The target was a DUF1801 domain-containing protein from Actinomycetes.

Target sequence: MTHHVGSPEVEAYLAALPAPHRETMKAVRATLRGLLPDAQEGISYGAPALLLNGRPVAGYAAFAKHLTYLPHSGSVLAGLAGDLTAYRFSKGSLRFAVDQPLPADLVARLVDARLVELGMSAVSDPGGPGPAPAPSAPAPPGCPPTA

Starting binder sequence: QNKKKSRKVLEIRVKIERKIGPPITAIMRVPDNSDQMEELEKLVKRVRAFGFEVEIKRIILDNISDEELNNEFAFALSYLLEILEDEEDYKDLQ

The predicted pose of the binder on its target:
Amino acid sequence: MTHHVGSPEVEAYLAALPAPHRETMKAVRATLRGLLPDAQEGISYGAPALLLNGRPVAGYAAFAKHLTYLPHSGSVLAGLAGDLTAYRFSKGSLRFAVDQPLPADLVARLVDARLVELGMSAVSDPGGPGPAPAPSAPAPPGCPPTA
Amino acid sequence: QNKKKSRKVLEIRVKIERKIGPPITAIMRVPDNSDQMEELEKLVKRVRAFGFEVEIKRIILDNISDEELNNEFAFALSYLLEILEDEEDYKDLQ
Repeated sequence: MTHHVGSPEVEAYLAALPAPHRETMKAVRATLRGLLPDAQEGISYGAPALLLNGRPVAGYAAFAKHLTYLPHSGSVLAGLAGDLTAYRFSKGSLRFAVDQPLPADLVARLVDARLVELGMSAVSDPGGPGPAPAPSAPAPPGCPPTA
Repeated sequence: QNKKKSRKVLEIRVKIERKIGPPITAIMRVPDNSDQMEELEKLVKRVRAFGFEVEIKRIILDNISDEELNNEFAFALSYLLEILEDEEDYKDLQ
């Protein structure tokens, strides 16, 4: 059975949100935690994020009049543009209504696209003995990882 | 060839105080070229117009690909500009 230990910083972020933002973001968080049960939660760019091996996979942020999904990639949203016709998005931000969580299957496709992007980098040497573990510390708040 | 390329980059640290949500501390890195610099200058001007702090350093980075820098910068720029756009809406409503 997986323990769902939440990050105090993520809990504080959500607790500070007004209605309906908070409940909608809790739903997106729950979807992401289900998709990424081994990910660490943290804060990246001032917003909640889920990280695998110190790399952000997905994030979410609240604004006054909308919410946003953060792919932590300049490429993921463009690659899924055909699935995003009902939404406004940029290279780094997918907007959704403050009272309408993103559908779970769409979130799964966004997460999978990012995991594919990251796995190509992480799986470049599958046959050798594992290198020394990458630092597992979460990325500093608001700091993109250096390559 | 797996040779690492030294490159001159700007490291930008921005601190944004938001009406909703915690303050944002962001560090971005961009290659020293004019196309990337122009978009960065737009961001820096908007940050400063709000009265937020921005620090810029020149550093030399080894072992970084152009693809990684461009991908991370595109994400960060897009998101920070959305944050600043949101903060402008709050100022206009007062």

Nothing was measured in a laboratory: every structure and outcome came from computational prediction.

## Step 1: R29M and E82S

R29M with E82S left predicted binding essentially unchanged, and the starting design remained the running best. Binder Glu82 had formed a salt bridge with target Arg95 and hydrogen bonds with His66 and Ser93, whereas serine only grazed target Phe63. Position 29 made no lasting contact either way, so the glutamate's polar links appeared dispensable here.

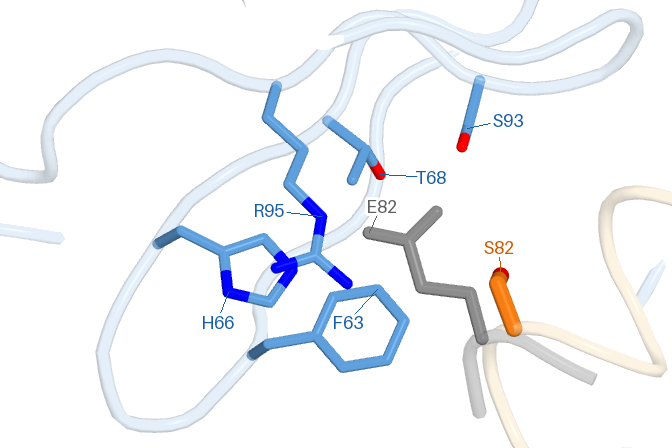
E82S, with the old side chain gray, the new one orange, and target Phe63, His66, Ser93 and Arg95 blue. Only one of the repeated predictions is pictured each time, with dashes for its possible hydrogen bonds; only those that persist from model to model count as bonds in the text.

## Step 2: N71D and F75A

The N71D and F75A variant ranked far worse. Binder Phe75 had rested against target Tyr45, Leu70 through Ser73, and Gly92; alanine reached only His72. Binder Asp71 lost asparagine's hydrogen bonds to target Ser75 and placed a negative charge near Glu117. Lost packing and repulsion could both have contributed.

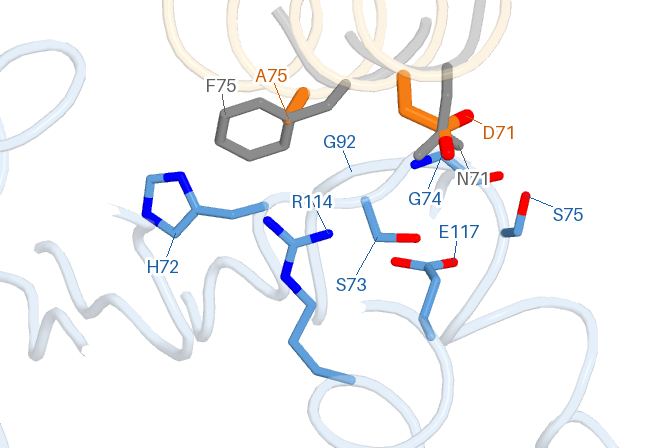
N71D and F75A near target His72, Gly74, Ser75 and Glu117.

## Step 3: A26L and F75L

Combining A26L with F75L was predicted to be harmful. Binder strand position 26 still touched target Tyr45, but Leu75 fell short of target Leu70, Pro71 and Gly92. The binder shifted, and its Asn71 lost hydrogen bonds to the target backbone, suggesting that hydrophobicity alone could not replace the ring.

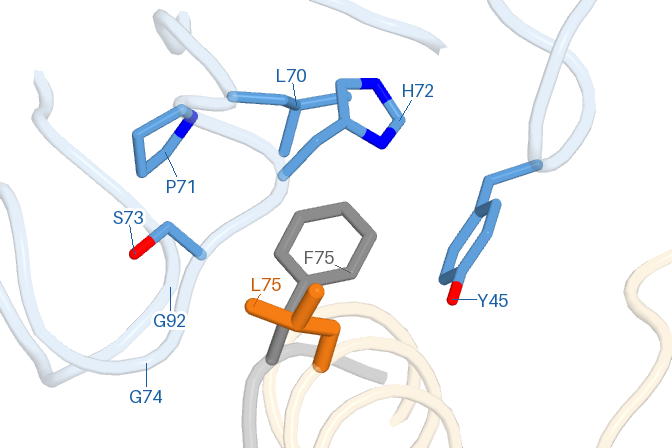
F75L beside target Tyr45, Leu70, Pro71 and Gly92.

## Step 4: A26T and S78L

With A26T and S78L, predicted binding was greatly reduced. Binder Thr26 gained a hydrogen bond to the backbone of target Tyr45, but Leu78 could not reproduce serine's bonds to target Ser90 and the Gly92 backbone. That polar patch probably suited a small hydroxyl-bearing side chain better.

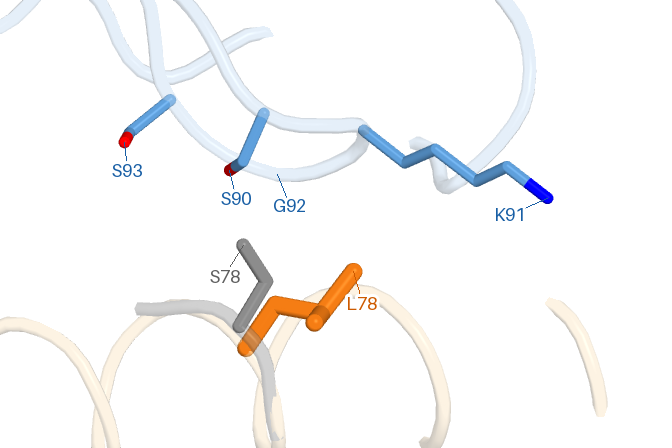
S78L beside target Ser90, Lys91 and Gly92.

## Step 5: A76I and Y79L

The design carrying A76I and Y79L outperformed the start in silico and became the running best. Binder Ile76 offered target Tyr45 more hydrocarbon than alanine had, while Leu79 kept target Tyr45 and Leu70 but gave up Ala61 and Phe63. The binder repositioned, bringing its Ala74 against target Lys91. Redistributing bulk along the helix may have improved the fit, though neither mutation was tested alone.

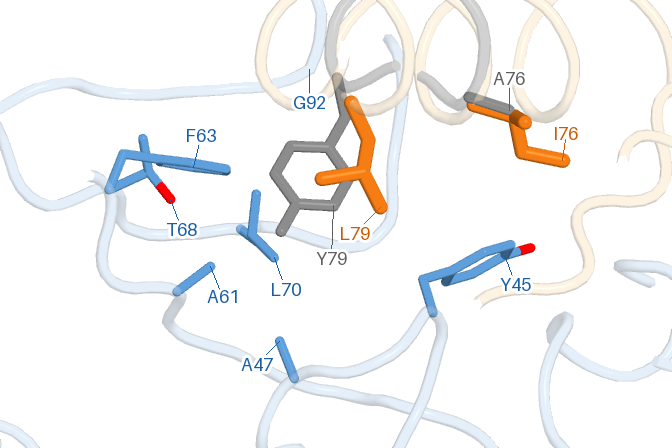
A76I and Y79L near target Tyr45, Ala61, Phe63 and Leu70.

## Step 6: I76R and L93R

Adding I76R and L93R produced a design that ranked worse than the new running best. Binder Arg76 still touched target Tyr45 and hydrogen-bonded to it, but binder Ile24 and Leu79 lost that ring. Arg93, replacing a leucine without lasting contacts, approached the positive target Lys65. Disturbed packing or repulsion could explain the decline.

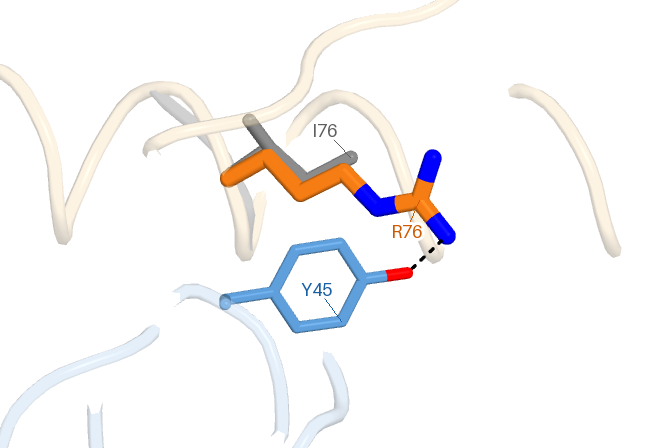
I76R beside target Tyr45.

## Step 7: R18E and D92T

R18E and D92T together reduced predicted binding. In a binder loop, Arg18 had only brushed target Gly46, and glutamate found no regular partner; neither did either residue at position 92. The binder moved and its Ile24 left target Tyr45, but the mutated residues' contacts offered no clear explanation.

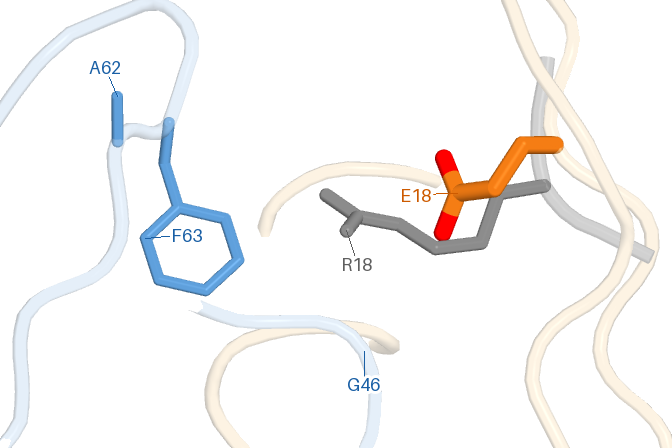
R18E with target Gly46, Ala62 and Phe63.

## Step 8: I83F and L93F

The I83F and L93F pair underperformed in silico. Binder Phe83 lay against target Phe63, as isoleucine had, and Phe93 gained contact with target Lys65. The binder's placement changed, but these contacts did not account for the loss.

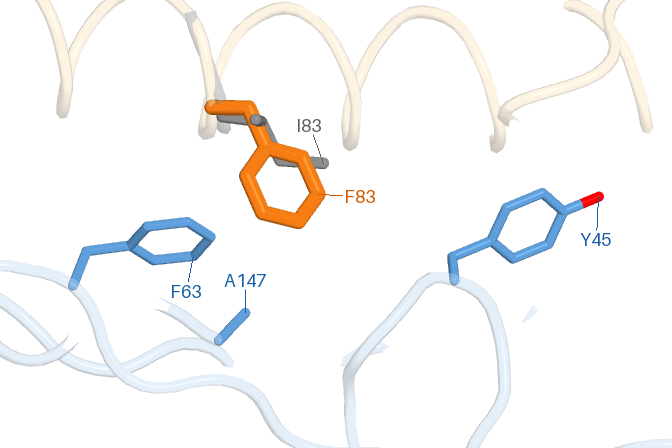
I83F near target Tyr45 and Phe63.

## Step 9: E82D and I83Y

E82D and I83Y together improved predicted binding, and both joined the running best. The shorter binder Asp82 kept its links to target Ser93 and Arg95 while releasing His66 and Thr68. Binder Tyr83 retained packing against target Phe63 and added hydrogen bonds to the backbone of Tyr45 and Gly46. Phenylalanine had made no such bonds, pointing to a role for the hydroxyl, although the accompanying mutations differed.

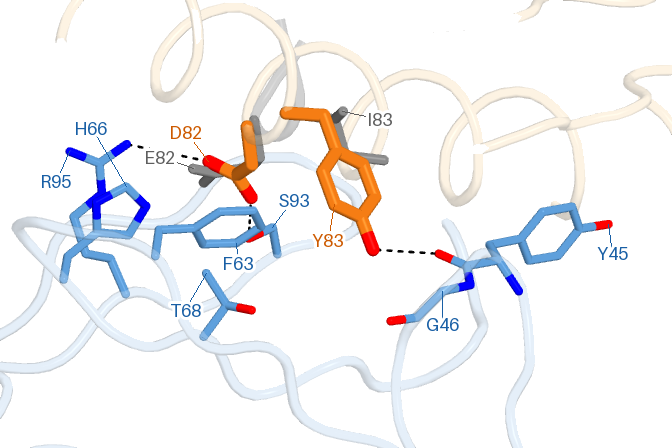
E82D and I83Y among target Tyr45, Gly46, Phe63, Ser93 and Arg95.

## Step 10: F75M and S78E

F75M with S78E ranked far below the updated running best. Binder Met75 touched target Tyr45 and His72 but lost the ring's contacts with Leu70, Ser73 and Gly92. Glu78 still hydrogen-bonded to target Ser90, but no longer to the Gly92 backbone. Binder Asn71 also lost hydrogen bonds, suggesting that the disruption spread along the helix.

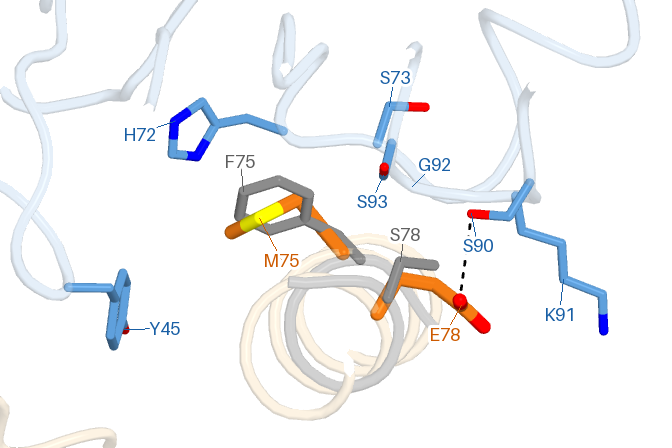
F75M and S78E near target Tyr45, His72, Ser90 and Gly92.

## Step 11: I24Q and F75H

Introducing I24Q and F75H was predicted to be very harmful. Binder position 24 exchanged target Tyr45 for Gly46. His75 hydrogen-bonded to target His72 but lost Ser73 and Gly92, and binder Asn71 loosened from target Gly74. Polar side chains seemed poor substitutes for this hydrophobic pair.

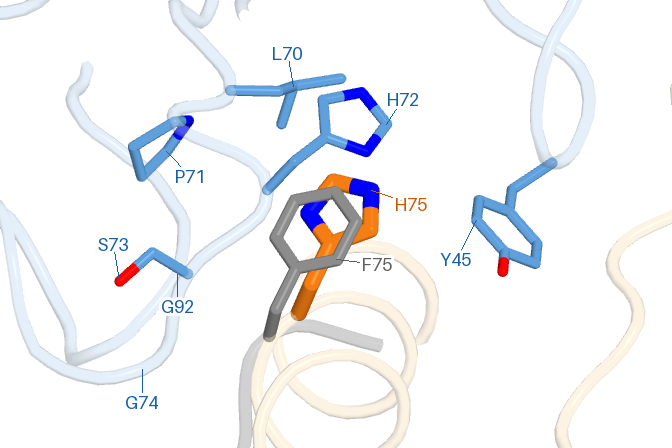
F75H beside target Leu70, His72, Ser73 and Gly92.

## Step 12: A74E and D86Y

After A74E and D86Y, predicted binding fell sharply. Binder Glu74 formed a salt bridge with target Lys91, which alanine had simply touched. Tyr86 lay against target Phe63 and Ala64 but lacked aspartate's hydrogen bond to the Ala64 backbone. That loss, or the added bulk, may have outweighed the new charge pair.

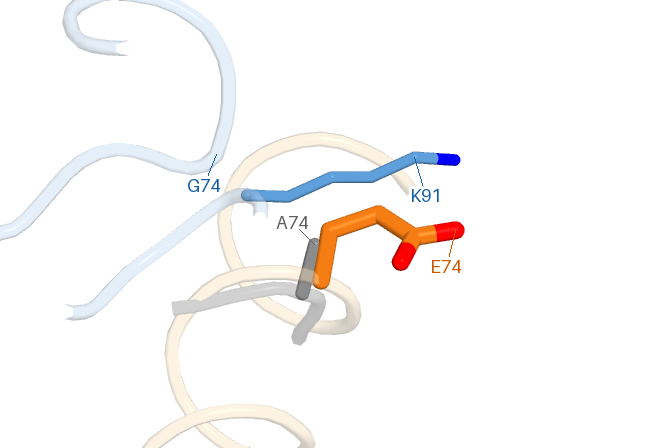
A74E near target Gly74 and Lys91.

## Step 13: F75P and I76Y

The F75P and I76Y variant underperformed badly in silico. Of phenylalanine's target partners, binder Pro75 kept only Ser73. Proline also lacks a backbone amide hydrogen and may have strained the helix. Binder Tyr76 stayed on target Tyr45 and gained a hydrogen bond to His72 without rescuing the design.

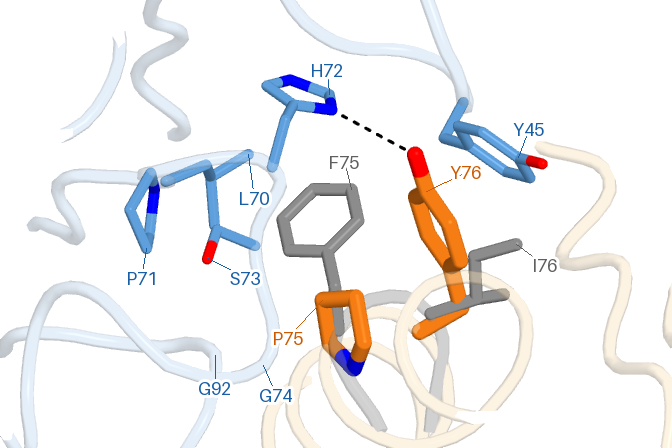
F75P and I76Y near target Tyr45, His72 and Ser73.

## Step 14: E67D and N71L

E67D with N71L greatly reduced predicted binding. Binder position 67 had no persistent target contact before or after. Leu71 still touched target Gly74 and Ser75, but all of asparagine's hydrogen bonds to that loop disappeared, making this the likelier cause.

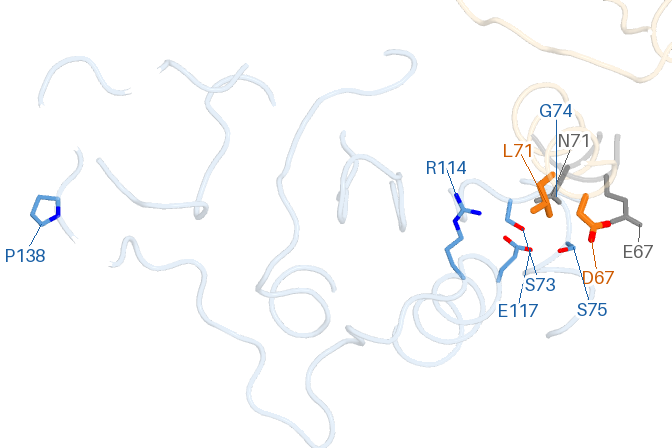
E67D and N71L with target Ser73, Gly74, Ser75 and Glu117.

## Step 15: I24L and F75L

Pairing I24L with F75L gave a much worse ranking. Binder Leu24 lost isoleucine's contact with target Tyr45, while Leu75 gained Tyr45 but surrendered target Ser73 and Gly92. Binder Asn71 again lost its main-chain bond to target Gly74. Both mutations preserved hydrophobicity, so shape probably mattered.

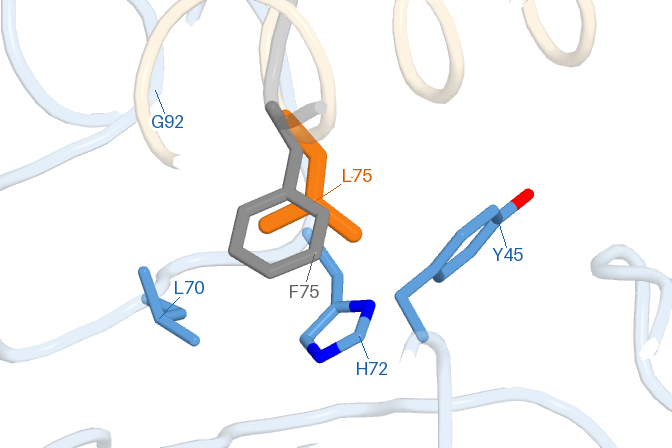
F75L near target Tyr45, Leu70, His72 and Gly92, with the old binder superimposed on the new pose.

## Step 16: Y83V and D89E

Y83V and D89E were jointly predicted to be strongly harmful. Binder Glu89 preserved aspartate's salt bridge with target Lys65. Val83 still touched target Phe63 but could not hydrogen-bond to the Tyr45 and Gly46 backbone, supporting the inference that tyrosine's reach and hydroxyl were useful.

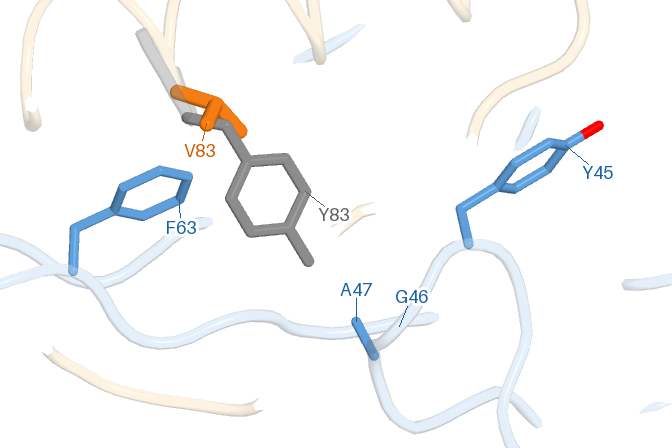
Y83V beside target Tyr45, Gly46 and Phe63.

## Step 17: F75L and Y83L

The design with F75L and Y83L ranked far worse. Binder Leu75 again missed target Ser73 and Gly92, while Leu83 kept target Phe63 without tyrosine's hydrogen bonds. A new bond from binder Glu72 to target Tyr45 apparently could not compensate for removing both rings.

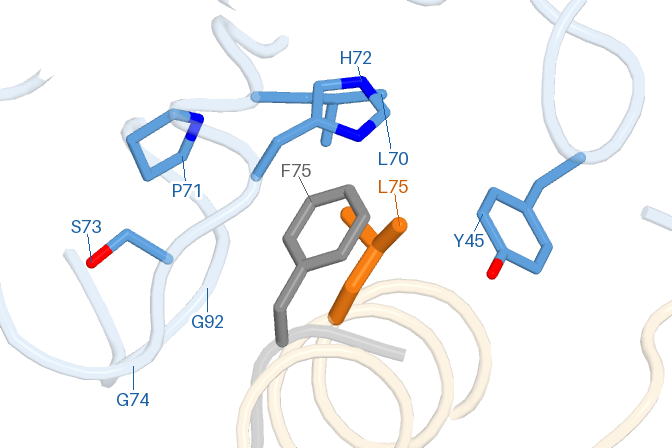
F75L among target Tyr45, Leu70, Ser73 and Gly92.

## The final design

The overall best came from step 9. It carried A76I, Y79L, E82D and I83Y, ranked better than the start and had a confidently predicted interface.

Final binder sequence: QNKKKSRKVLEIRVKIERKIGPPITAIMRVPDNSDQMEELEKLVKRVRAFGFEVEIKRIILDNISDEELNNEFAFILSLLLDYLEDEEDYKDLQ

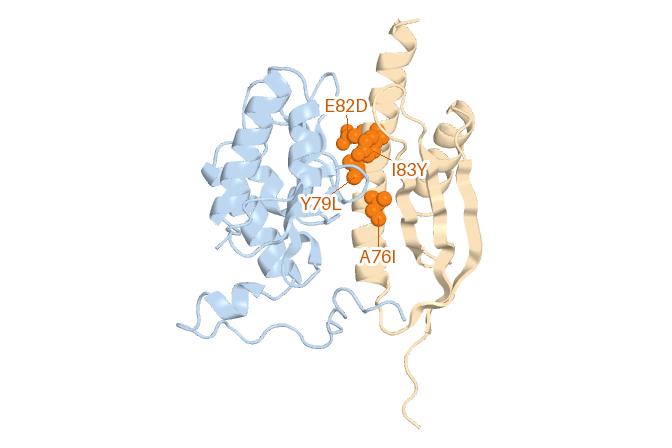
The final complex, with the target pale blue, the binder pale orange and side chains differing from the start as orange spheres.

The predictions favored a binder helix presenting Asn71 to hydrogen-bond with target Gly74 and Ser75, Phe75 to span target Leu70, His72, Ser73 and Gly92, and a small polar Ser78 beside target Ser90. They also favored aliphatic side chains around target Tyr45, supplied by binder Ile24, Ile76 and Leu79, and a Tyr83 that combined packing on target Phe63 with hydrogen bonds to the target backbone. Binder position 82 tolerated shorter side chains.

Designs fared worse when they replaced Phe75, Asn71 or Tyr83, enlarged Ser78, enlarged Ala74 and Asp86 together, or put like charges near target Lys65 or Glu117. Because mutations came in pairs, these individual preferences remained inferences. Overall, the predictions favored new polar contacts only when the packing around target Tyr45 and the hydrogen bonds of binder Asn71 and Ser78 were preserved.